How does an antibody grip a surface where charged and greasy side chains sit side by side? That is the problem posed by this site on ribonuclease PH from Cryobacterium. Its beta strands mix arginines and glutamates with valines, and they expose backbone groups that need hydrogen-bond partners. Every structure and outcome here is a computed prediction, and none has been measured.

The target sequence is: MNKRAVLKKIRDAAKARGLDYREVELTNHTGIVVGETRSTIGRHSEVAEGTARAFYKQFEKELGKGWWR

The starting antibody Fv is: VH: QVQLVQSGAEVKKPGSSVKVSCKASGGSISTYSISWVRQAPGQGLEWMGWILPLFGITNYAQKFQGRVIITADESSNTAYMELNSLKSEDTAVYYCAKGPDLFDSGYYVPHNDYLDIWGQGTMVTVSS VL: DIVLTQTPLSLPVSLGDQASISCRSSQSLSSSYAKKHFHWYLQKPGQSPKLLIYKGSNRYSGVPDRFSGSGSGTDFTLKISRVEAEDLGVYFCSQEDEGGTITFGAGTKLELK

A model of the two together, with the target as the first chain:
């Protein structure tokens, strides 16, 4: 999967719920903040489906259980 | 405005360790990076590494990899730099310095590496 | 790692002179990356370094407009249009490479003749 698409999905879901979204560019990672949840994803433009799903799950507190489906 | 206040001067023997503290006031250390930079007497500046407490990540200069540990305690608003296996050439003033606040931008925060506020420095002398 | 070469290492001036300090990077980063991650600092005697210019050309808050930064690619310049006594000290350039390593130049000492 494309990293930009993964991040856009999170951003769009946060916007739909009126939550603040921050995307922080780091040297080897991209940092994501949604509400009180913060996590990082690696530098590669391609993201394995399992990695993307695990990353989406980290935001379930803010975005809802299974929100990415 | 953020201020960075460092712990006092230390005298150490070769082979020992030193841990320097850097307490931030006027803002949370979780919203910016803290870098450590040293300056040996009469010499220039040498970057050692940084921590970004918001994401719990560090980046160390290769020269110090394995000898330096940079940590932060958000509850005390304090960053720490520990340097192990000290040698005489580690005699220097050690500075902490912060990067710009991550939340001063819109939803996208570009990677910024400039150091806008510096601590007063901590002299560490390593001698037998 | 990048090596930053500053010239001159010592710059004797009279007050009111123009001053120009050069910093050359050993690596050719992309032009947009190189400038975005290039900065200038001043260390006055007995003080901590202070940020002067960030991202090649932006003056930090409180820095007088007699300071200007320019350059791209591997060559960067700091200019002082009229040196004042408070400008004396050691000027350091810095740059982060694409691997996240920060390097400082050796410094240029701006001092009275």
């Amino acid at each position: 999967m494309n990293k930009r698409a993964v991040l856009k999905k999170i951003r769009d879901a946060a916007k739909a719920r009126g939550l603040d979204y921050r995307e922080v560019e780091l040297t080897n990672h991209t940092g994501i903040v949604v509400g009180e949840t913060r996590s990082t994803i690696g530098r590669h433009s391609e993201v394995a489906e399992g990695t993307a799903r695990a990353f989406y799950k980290q935001f379930e507190k803010e975005l809802g259980k299974g929100w990415w489906r | 405005q953020v201020q960075l206040v460092q712990s006092g001067a230390e005298v150490k023997k070769p082979g020992s360790s030193v841990k320097v503290s850097c307490k931030a006031s006027g803002g949370s250390i979780s919203t910016y990076s803290i870098s450590w930079v040293r300056q040996a007497p009469g010499q220039g500046l040498e970057w050692m590494g940084w921590i970004l407490p918001l994401f719990g990540i560090t980046n160390y200069a290769q020269k110090f990899q394995g000898r330096v540990i940079i940590t932060a305690d958000e509850s005390s608003n304090t960053a720490y730099m520990e340097l192990n296996s000290l040698k005489s050439e580690d005699t220097a003033v050690y500075y902490c310095a912060k990067g710009p606040d991550l939340f001063d931008s819109g939803y996208y925060v570009p990677h910024n590496d400039y150091l806008d506020i510096w601590g007063q420095g901590t002299m560490v002398t390593v001698s037998s | 790692d990048i090596v930053l070469t500053q010239t001159p290492l010592s710059l004797p001036v009279s007050l009111g002179d123009q001053a120009s300090i050069s910093c050359r990077s050993s690596q050719s980063l992309s032009s947009s990356y190189a400038k975005k991650h290039f900065h200038w600092y001043l260390q006055k005697p007995g003080q901590s370094p202070k940020l002067l210019i960030y991202k090649g050309s932006n003056r930090y808050s409180g820095v007088p407009d007699r300071f200007s930064g320019s350059g791209s690619g591997t060559d960067f310049t700091l200019k002082i249009s009229r040196v004042e006594a408070e400008d004396l000290g050691v000027y350091f350039c810095s740059q982060e490479d694409e691997g996240g390593t920060i390097t400082f130049g050796a410094g240029t000492k701006l001092e009275l003749k």

Numbering runs sequentially along each chain, with no antibody scheme applied. Antibody residues are marked heavy or light, and the residues they touch belong to the target.

At the start, heavy CDR-H3 runs along the target strand from Tyr21 to Glu25, making backbone hydrogen bonds. Heavy CDR-H2 lies against Leu26, Val33 and their neighbours, and heavy Glu74 forms a salt bridge with Arg38. Each mutant is compared with the baseline, the best design so far.

What does heavy Y107W do? The tyrosine rests against Arg11 and Tyr21 and pairs its backbone with that of Glu23. The swap is expected to enhance affinity, and it joins the baseline. Tryptophan keeps those contacts and also packs against Glu23, probably because its broader ring covers more of the surface.

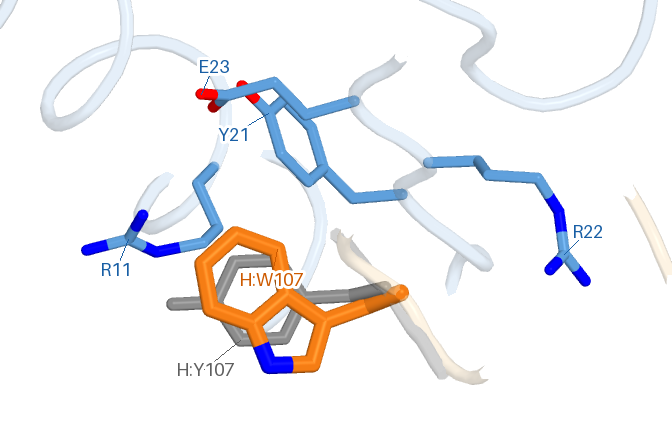
Heavy Y107W beside target Arg11, Tyr21, Arg22 and Glu23, with the old side chain gray, the new one orange and the target blue. Each close-up shows one of several predicted models, with close polar atoms joined by dashes; a bond that most other predictions lack is treated as absent in the text.

How does heavy F55L fare? The phenylalanine sits among Val24, Gly31, Val33, Arg38 and Thr40. The modelled interaction gets much weaker, and the antibody can no longer be placed reliably. Leucine is also hydrophobic, so this patch seems to need the size or flatness of the ring.

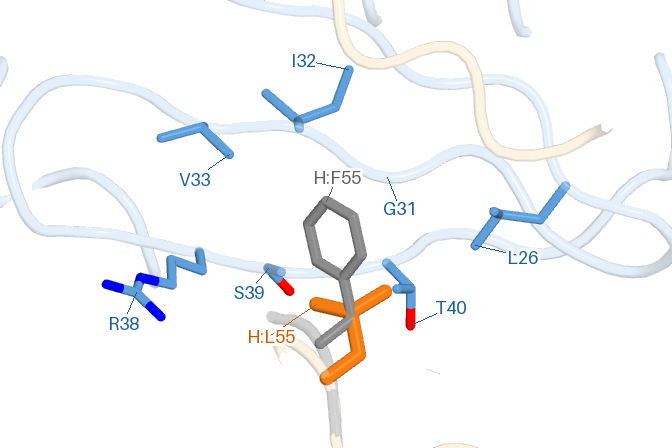
Heavy F55L overlaid on the earlier pose, near target Gly31, Val33, Arg38 and Thr40.

What about heavy P110T, at a proline that only grazes Glu25? Predicted affinity is about the same, so the baseline stays. Threonine grazes Glu25 too. Nearby, heavy His111 gains a backbone hydrogen bond to Glu25 but loses its bond to Thr27, and such trades may cancel out.

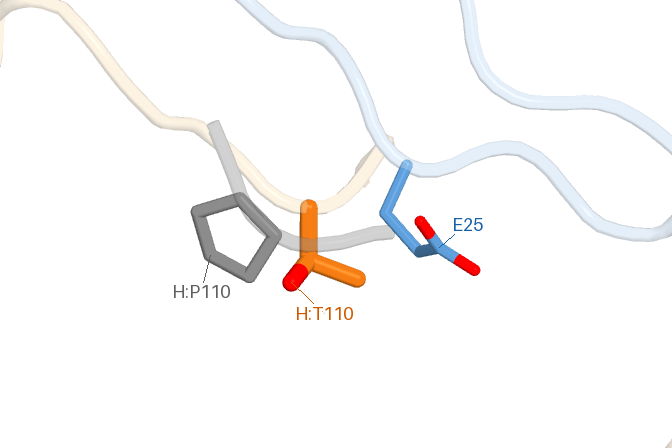
Heavy P110T beside target Glu25.

What happens when heavy L102I, F103V and Y108G are combined with light G99T? Heavy Leu102 touches Val24, Phe103 touches Arg22, and Tyr108 lies on Glu23 and Glu25, while light Gly99 skims Thr27 and Asn28. The mutant badly underperforms in silico and finds no dependable pose. Removing two aromatic rings could strip away too much packing, but no single swap can be blamed.

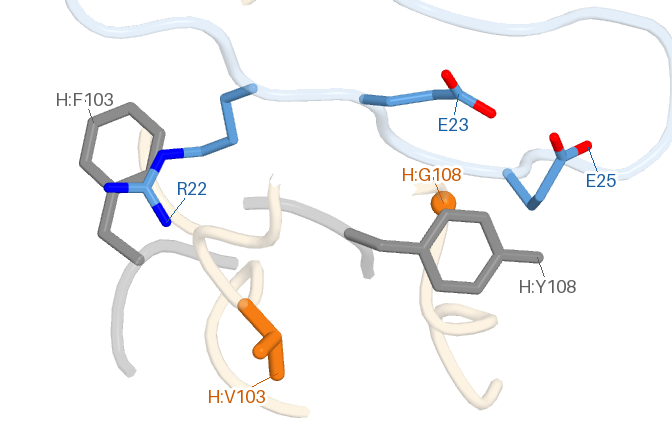
Heavy Y108G and F103V overlaid on the earlier pose, near target Arg22, Glu23 and Glu25.

Does light D97G make a difference? The aspartate has no lasting contact with the target. The mutant ties with the baseline by the score and is set aside. Glycine makes no lasting contact either, as suits a position outside the interface.

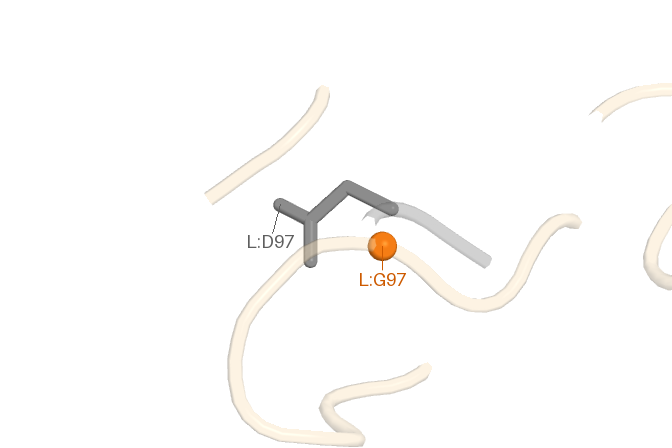
Light D97G, with no target residue close enough to draw.

What does heavy Y108K do where tyrosine lies across Glu23 and Glu25? The modelled interaction holds steady, and the baseline keeps tyrosine. A positive charge looks a natural partner for glutamates, yet the lysine only brushes Glu23. Since losing the ring costs so little, its packing is probably a minor contribution.

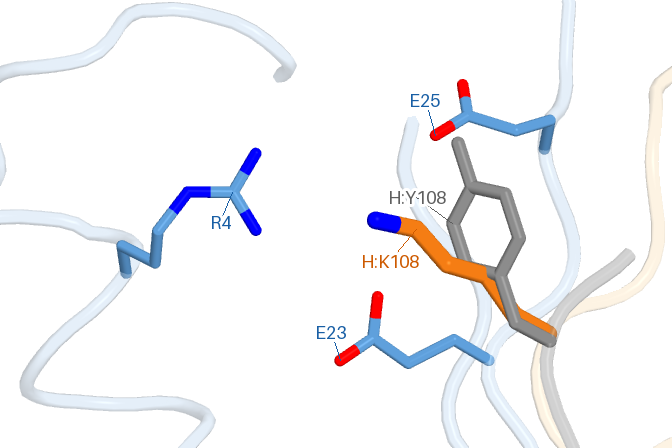
Heavy Y108K with target Arg4, Glu23 and Glu25.

How about heavy V109T? The valine packs against Val24 and forms backbone hydrogen bonds with Glu23 and Glu25. Expected affinity is essentially unchanged, and valine stays. Threonine keeps all these contacts, likely because it has a similar branched shape and the hydrogen bonds come from the main chain.

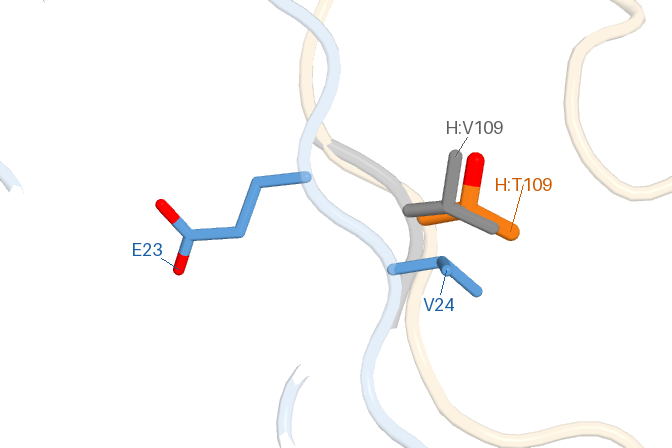
Heavy V109T beside target Glu23 and Val24.

What comes of heavy L54G, S105R and Y108K together with light E96D? Heavy Leu54 leans on Arg38, Ser105 has a backbone hydrogen bond with Arg22, and Tyr108 covers Glu23 and Glu25. Light Glu96 hydrogen-bonds to Thr27. This mutant is far inferior by the score. Heavy Lys108 forms a salt bridge with Glu23, but Gly54 hardly reaches Arg38, and heavy Arg105 and light Asp96 lose steady contact. Y108K alone was neutral, which points to the other swaps or their combination.

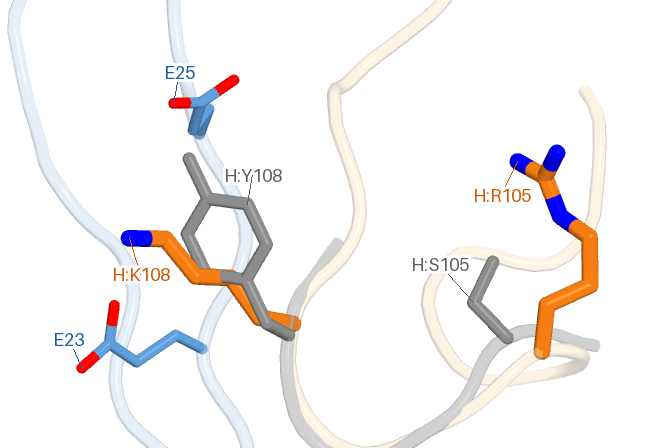
Heavy Y108K and S105R with target Glu23 and Glu25.

How does the loop respond to heavy L102Q, G106Y, W107E and H111T? Heavy Leu102 touches Val24, Gly106 has a backbone hydrogen bond with Arg22, and Trp107 covers Arg11, Tyr21 and Glu23. Heavy His111 contacts Glu25, Leu26 and Thr27. The swaps are expected to reduce affinity sharply, and no convincing complex emerges. Trading hydrophobic packing for polar groups is a plausible cause, though the individual effects cannot be separated.

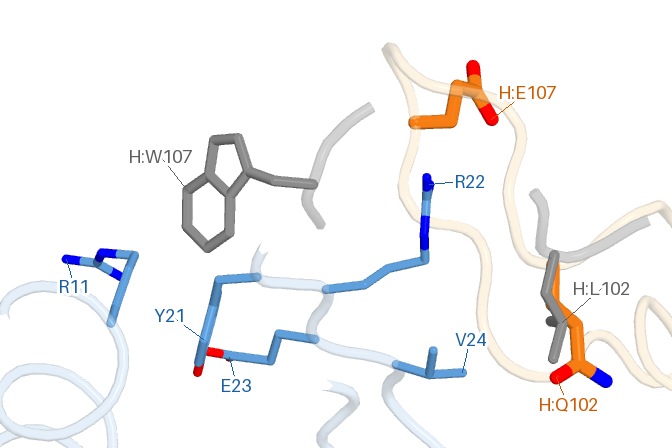
Heavy W107E and L102Q overlaid on the earlier pose, near target Arg11, Tyr21, Glu23 and Val24.

And heavy G106T with W107D? Again the glycine bonds to Arg22, and the tryptophan lies over Arg11, Tyr21 and Glu23. The modelled interaction becomes far weaker. Neither new residue stays in contact with the target. A short carboxylate probably cannot replace a broad ring, even near an arginine, but threonine may also distort the loop.

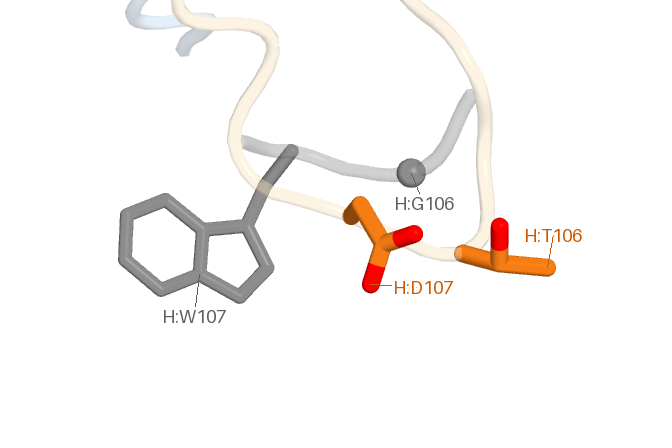
Heavy W107D and G106T, with the old binder overlaid on the new pose and no target residue close enough to draw.

What do heavy F55G and Y108W do together? The phenylalanine occupies the patch around Val24, Gly31 and Val33, and the tyrosine covers Glu23 and Glu25. The pair underperforms in silico by a wide margin, leaving the pose uncertain. Given the leucine result, the missing ring at heavy 55 is the likelier cause, although Y108W is not tested alone.

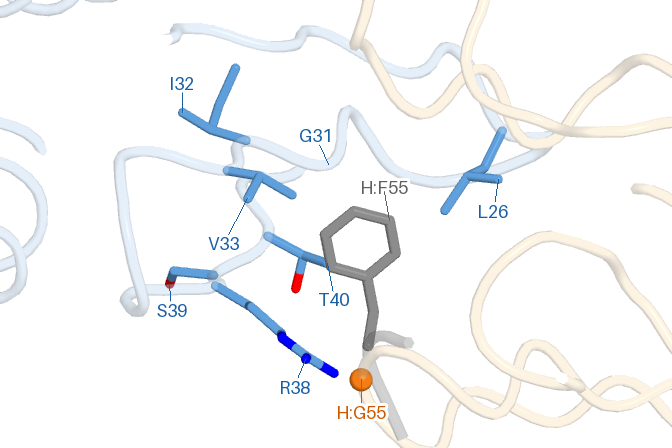
Heavy F55G overlaid on the earlier pose, near target Gly31, Val33, Arg38 and Thr40.

What if heavy P110T is paired with H111F? The proline grazes Glu25, while the histidine packs on Glu25 and Leu26 and hydrogen-bonds to Thr27. The mutant outperforms the baseline in silico, and both swaps are carried forward. Heavy Phe111 gives up the Thr27 bond, packs on Leu26 and pairs its backbone with Glu25. P110T alone produced that backbone pairing without a gain, so phenylalanine probably makes the difference, perhaps as a less polar neighbour for Leu26.

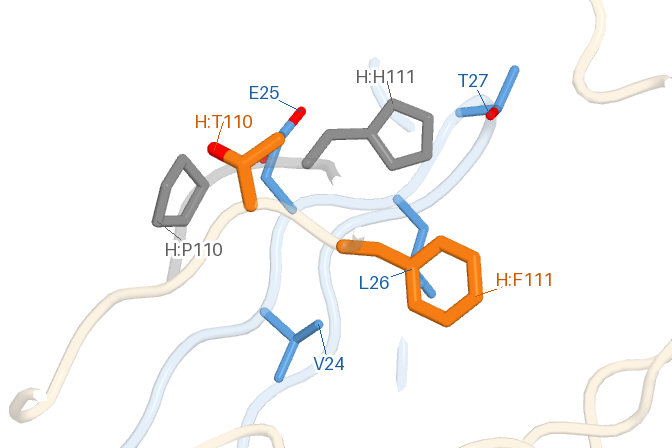
Heavy H111F and P110T beside target Val24, Glu25, Leu26 and Thr27.

What is the effect of heavy G106P, now that the glycine only brushes Arg22? It is expected to reduce affinity, so glycine stays. Proline brushes Arg22 too, and the contacts do not explain the loss. Its ring may restrict a backbone shape that glycine adopts easily.

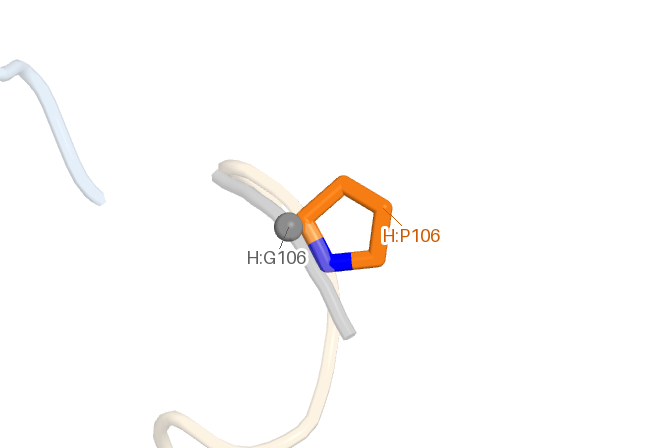
Heavy G106P, with no target residue close enough to draw.

How do heavy I57L, F103L and D104G fare alongside light E96M? Heavy Ile57 touches His29, Phe103 rests on Arg22 and Val24, and Asp104 has no steady contact. Light Glu96 now only skims Thr27. The modelled interaction gets stronger, and all four swaps enter the baseline. Heavy Leu57 keeps His29, Leu103 packs on Arg22 and adds a backbone hydrogen bond to it, and Gly104 edges toward the same arginine. Light Met96 packs on Thr27, and heavy Phe55 regains Leu26. A closer fit may explain the gain, but the credit belongs to the group.

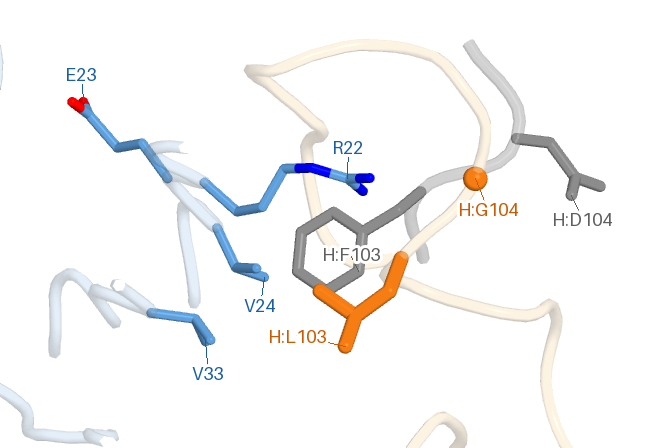
Heavy F103L and D104G near target Arg22, Glu23, Val24 and Val33.

What about heavy F55Y with light G100Y? The phenylalanine spans Val24, Leu26, Gly31, Val33 and Arg38 through Thr40, and the glycine skims Thr27. The result is far inferior by the score. Heavy Tyr55 shifts toward Arg22 and Glu23, losing Leu26 and Arg38 through Thr40. Light Tyr100 packs on Leu26 and Thr27 and hydrogen-bonds to the Glu25 backbone, but heavy Leu54, Leu102 and Leu103 lose contacts. Either the added hydroxyl or the bulkier light loop could be displacing the antibody.

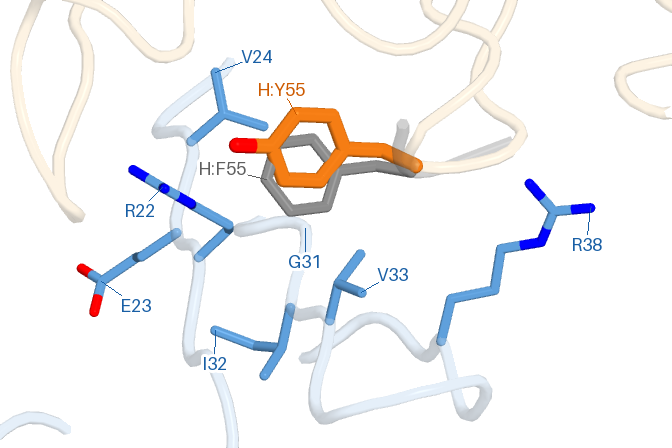
Heavy F55Y with the old binder overlaid on the new pose, near target Arg22, Glu23, Val24 and Val33.

How do heavy F55H and light G100P behave, replacing the same ring around Val33 and the same glycine by Thr27? Predicted affinity falls steeply, and no pose is trustworthy. Histidine is flat but smaller and more polar, which likely suits this patch poorly. The proline may contribute as well.

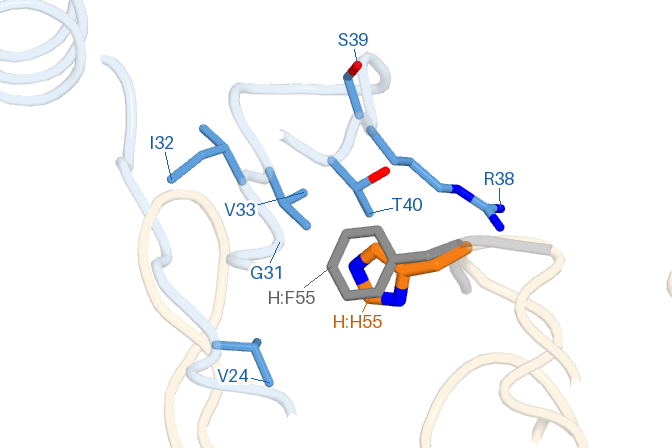
Heavy F55H overlaid on the earlier pose, near target Val24, Gly31, Val33 and Arg38.

What does heavy Y108K do on the current baseline, where tyrosine still covers Glu23 and Glu25? The two are level in silico, and tyrosine is retained. This time lysine packs on Glu23 and forms a salt bridge with it. The pairing may only repay the lost ring contact and the cost of shedding water.

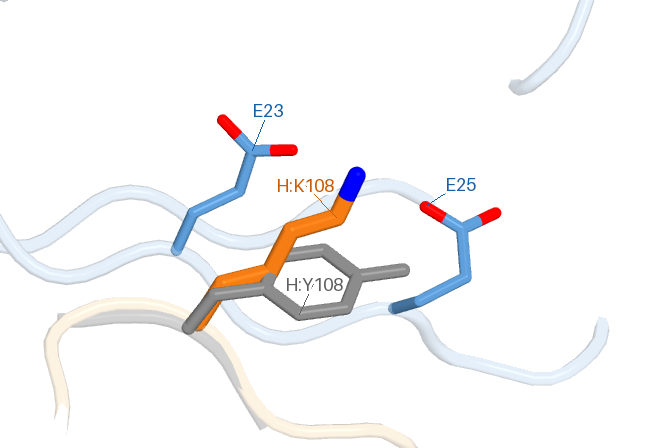
Heavy Y108K beside target Glu23 and Glu25.

What follows from heavy G104R with F111L? The glycine brushes Arg22, and the phenylalanine packs on Leu26 while its backbone pairs with Glu25. The modelled interaction gets weaker, so neither swap is kept. Heavy Leu111 preserves both contacts, while Arg104 makes no steady one. Repulsion from Arg22 or thinner coverage of Leu26 could be responsible, but the contacts do not settle it.

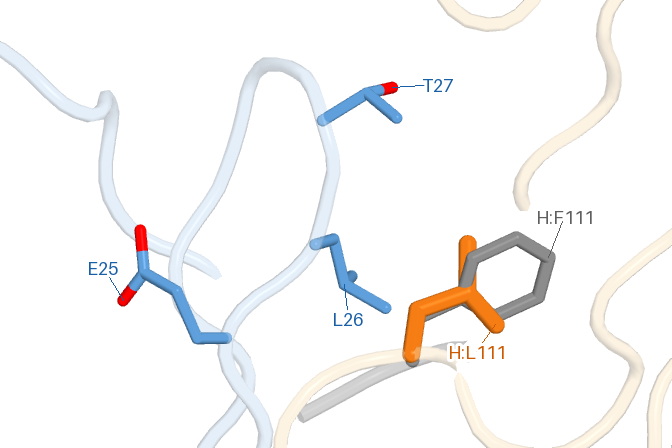
Heavy F111L beside target Glu25, Leu26 and Thr27.

The best design overall carries heavy I57L, F103L, D104G, Y107W, P110T and H111F, plus light E96M. It is far superior to the start by the score, with a confidently modelled interface.

Its sequence is: VH: QVQLVQSGAEVKKPGSSVKVSCKASGGSISTYSISWVRQAPGQGLEWMGWILPLFGLTNYAQKFQGRVIITADESSNTAYMELNSLKSEDTAVYYCAKGPDLLGSGWYVTFNDYLDIWGQGTMVTVSS VL: DIVLTQTPLSLPVSLGDQASISCRSSQSLSSSYAKKHFHWYLQKPGQSPKLLIYKGSNRYSGVPDRFSGSGSGTDFTLKISRVEAEDLGVYFCSQMDEGGTITFGAGTKLELK

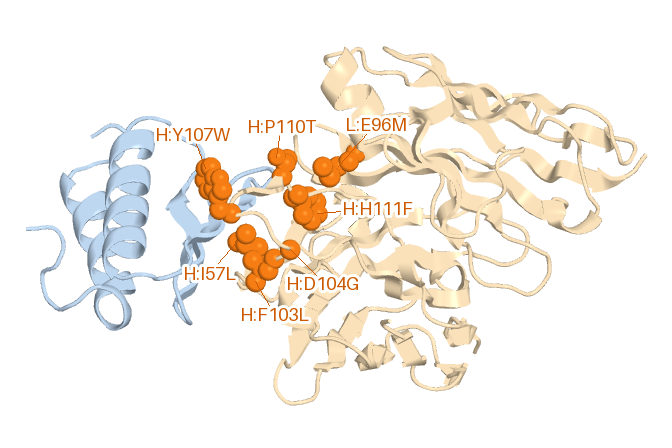
The final complex, with the target pale blue, the antibody pale orange and the side chains that differ from the start as orange spheres.

For this target, the predictions favor a loop that pairs its backbone with Glu23 and Glu25, through heavy 107, 109 and 111, flanked by hydrophobic rings. Heavy 55 wants phenylalanine on the patch around Val24, Gly31 and Val33. Heavy 107 does best with tryptophan over Arg11 and Tyr21, and heavy 111 appears to prefer phenylalanine against Leu26. Leucines at heavy 57 and 103, glycine at heavy 104 and methionine at light 96 are favored as a set. Heavy 108, 109 and 110 and light 97 tolerate the single swaps tried.

The predictions argue against proline at heavy 106 and leucine at heavy 55. Less directly, since these came with other swaps, they also disfavor glycine or polar rings at heavy 55 and acids at heavy 107. Despite the many charges on this surface, an added salt bridge to Glu23 brings no predicted gain, and well-fitted nonpolar side chains around the paired backbone are the better bet.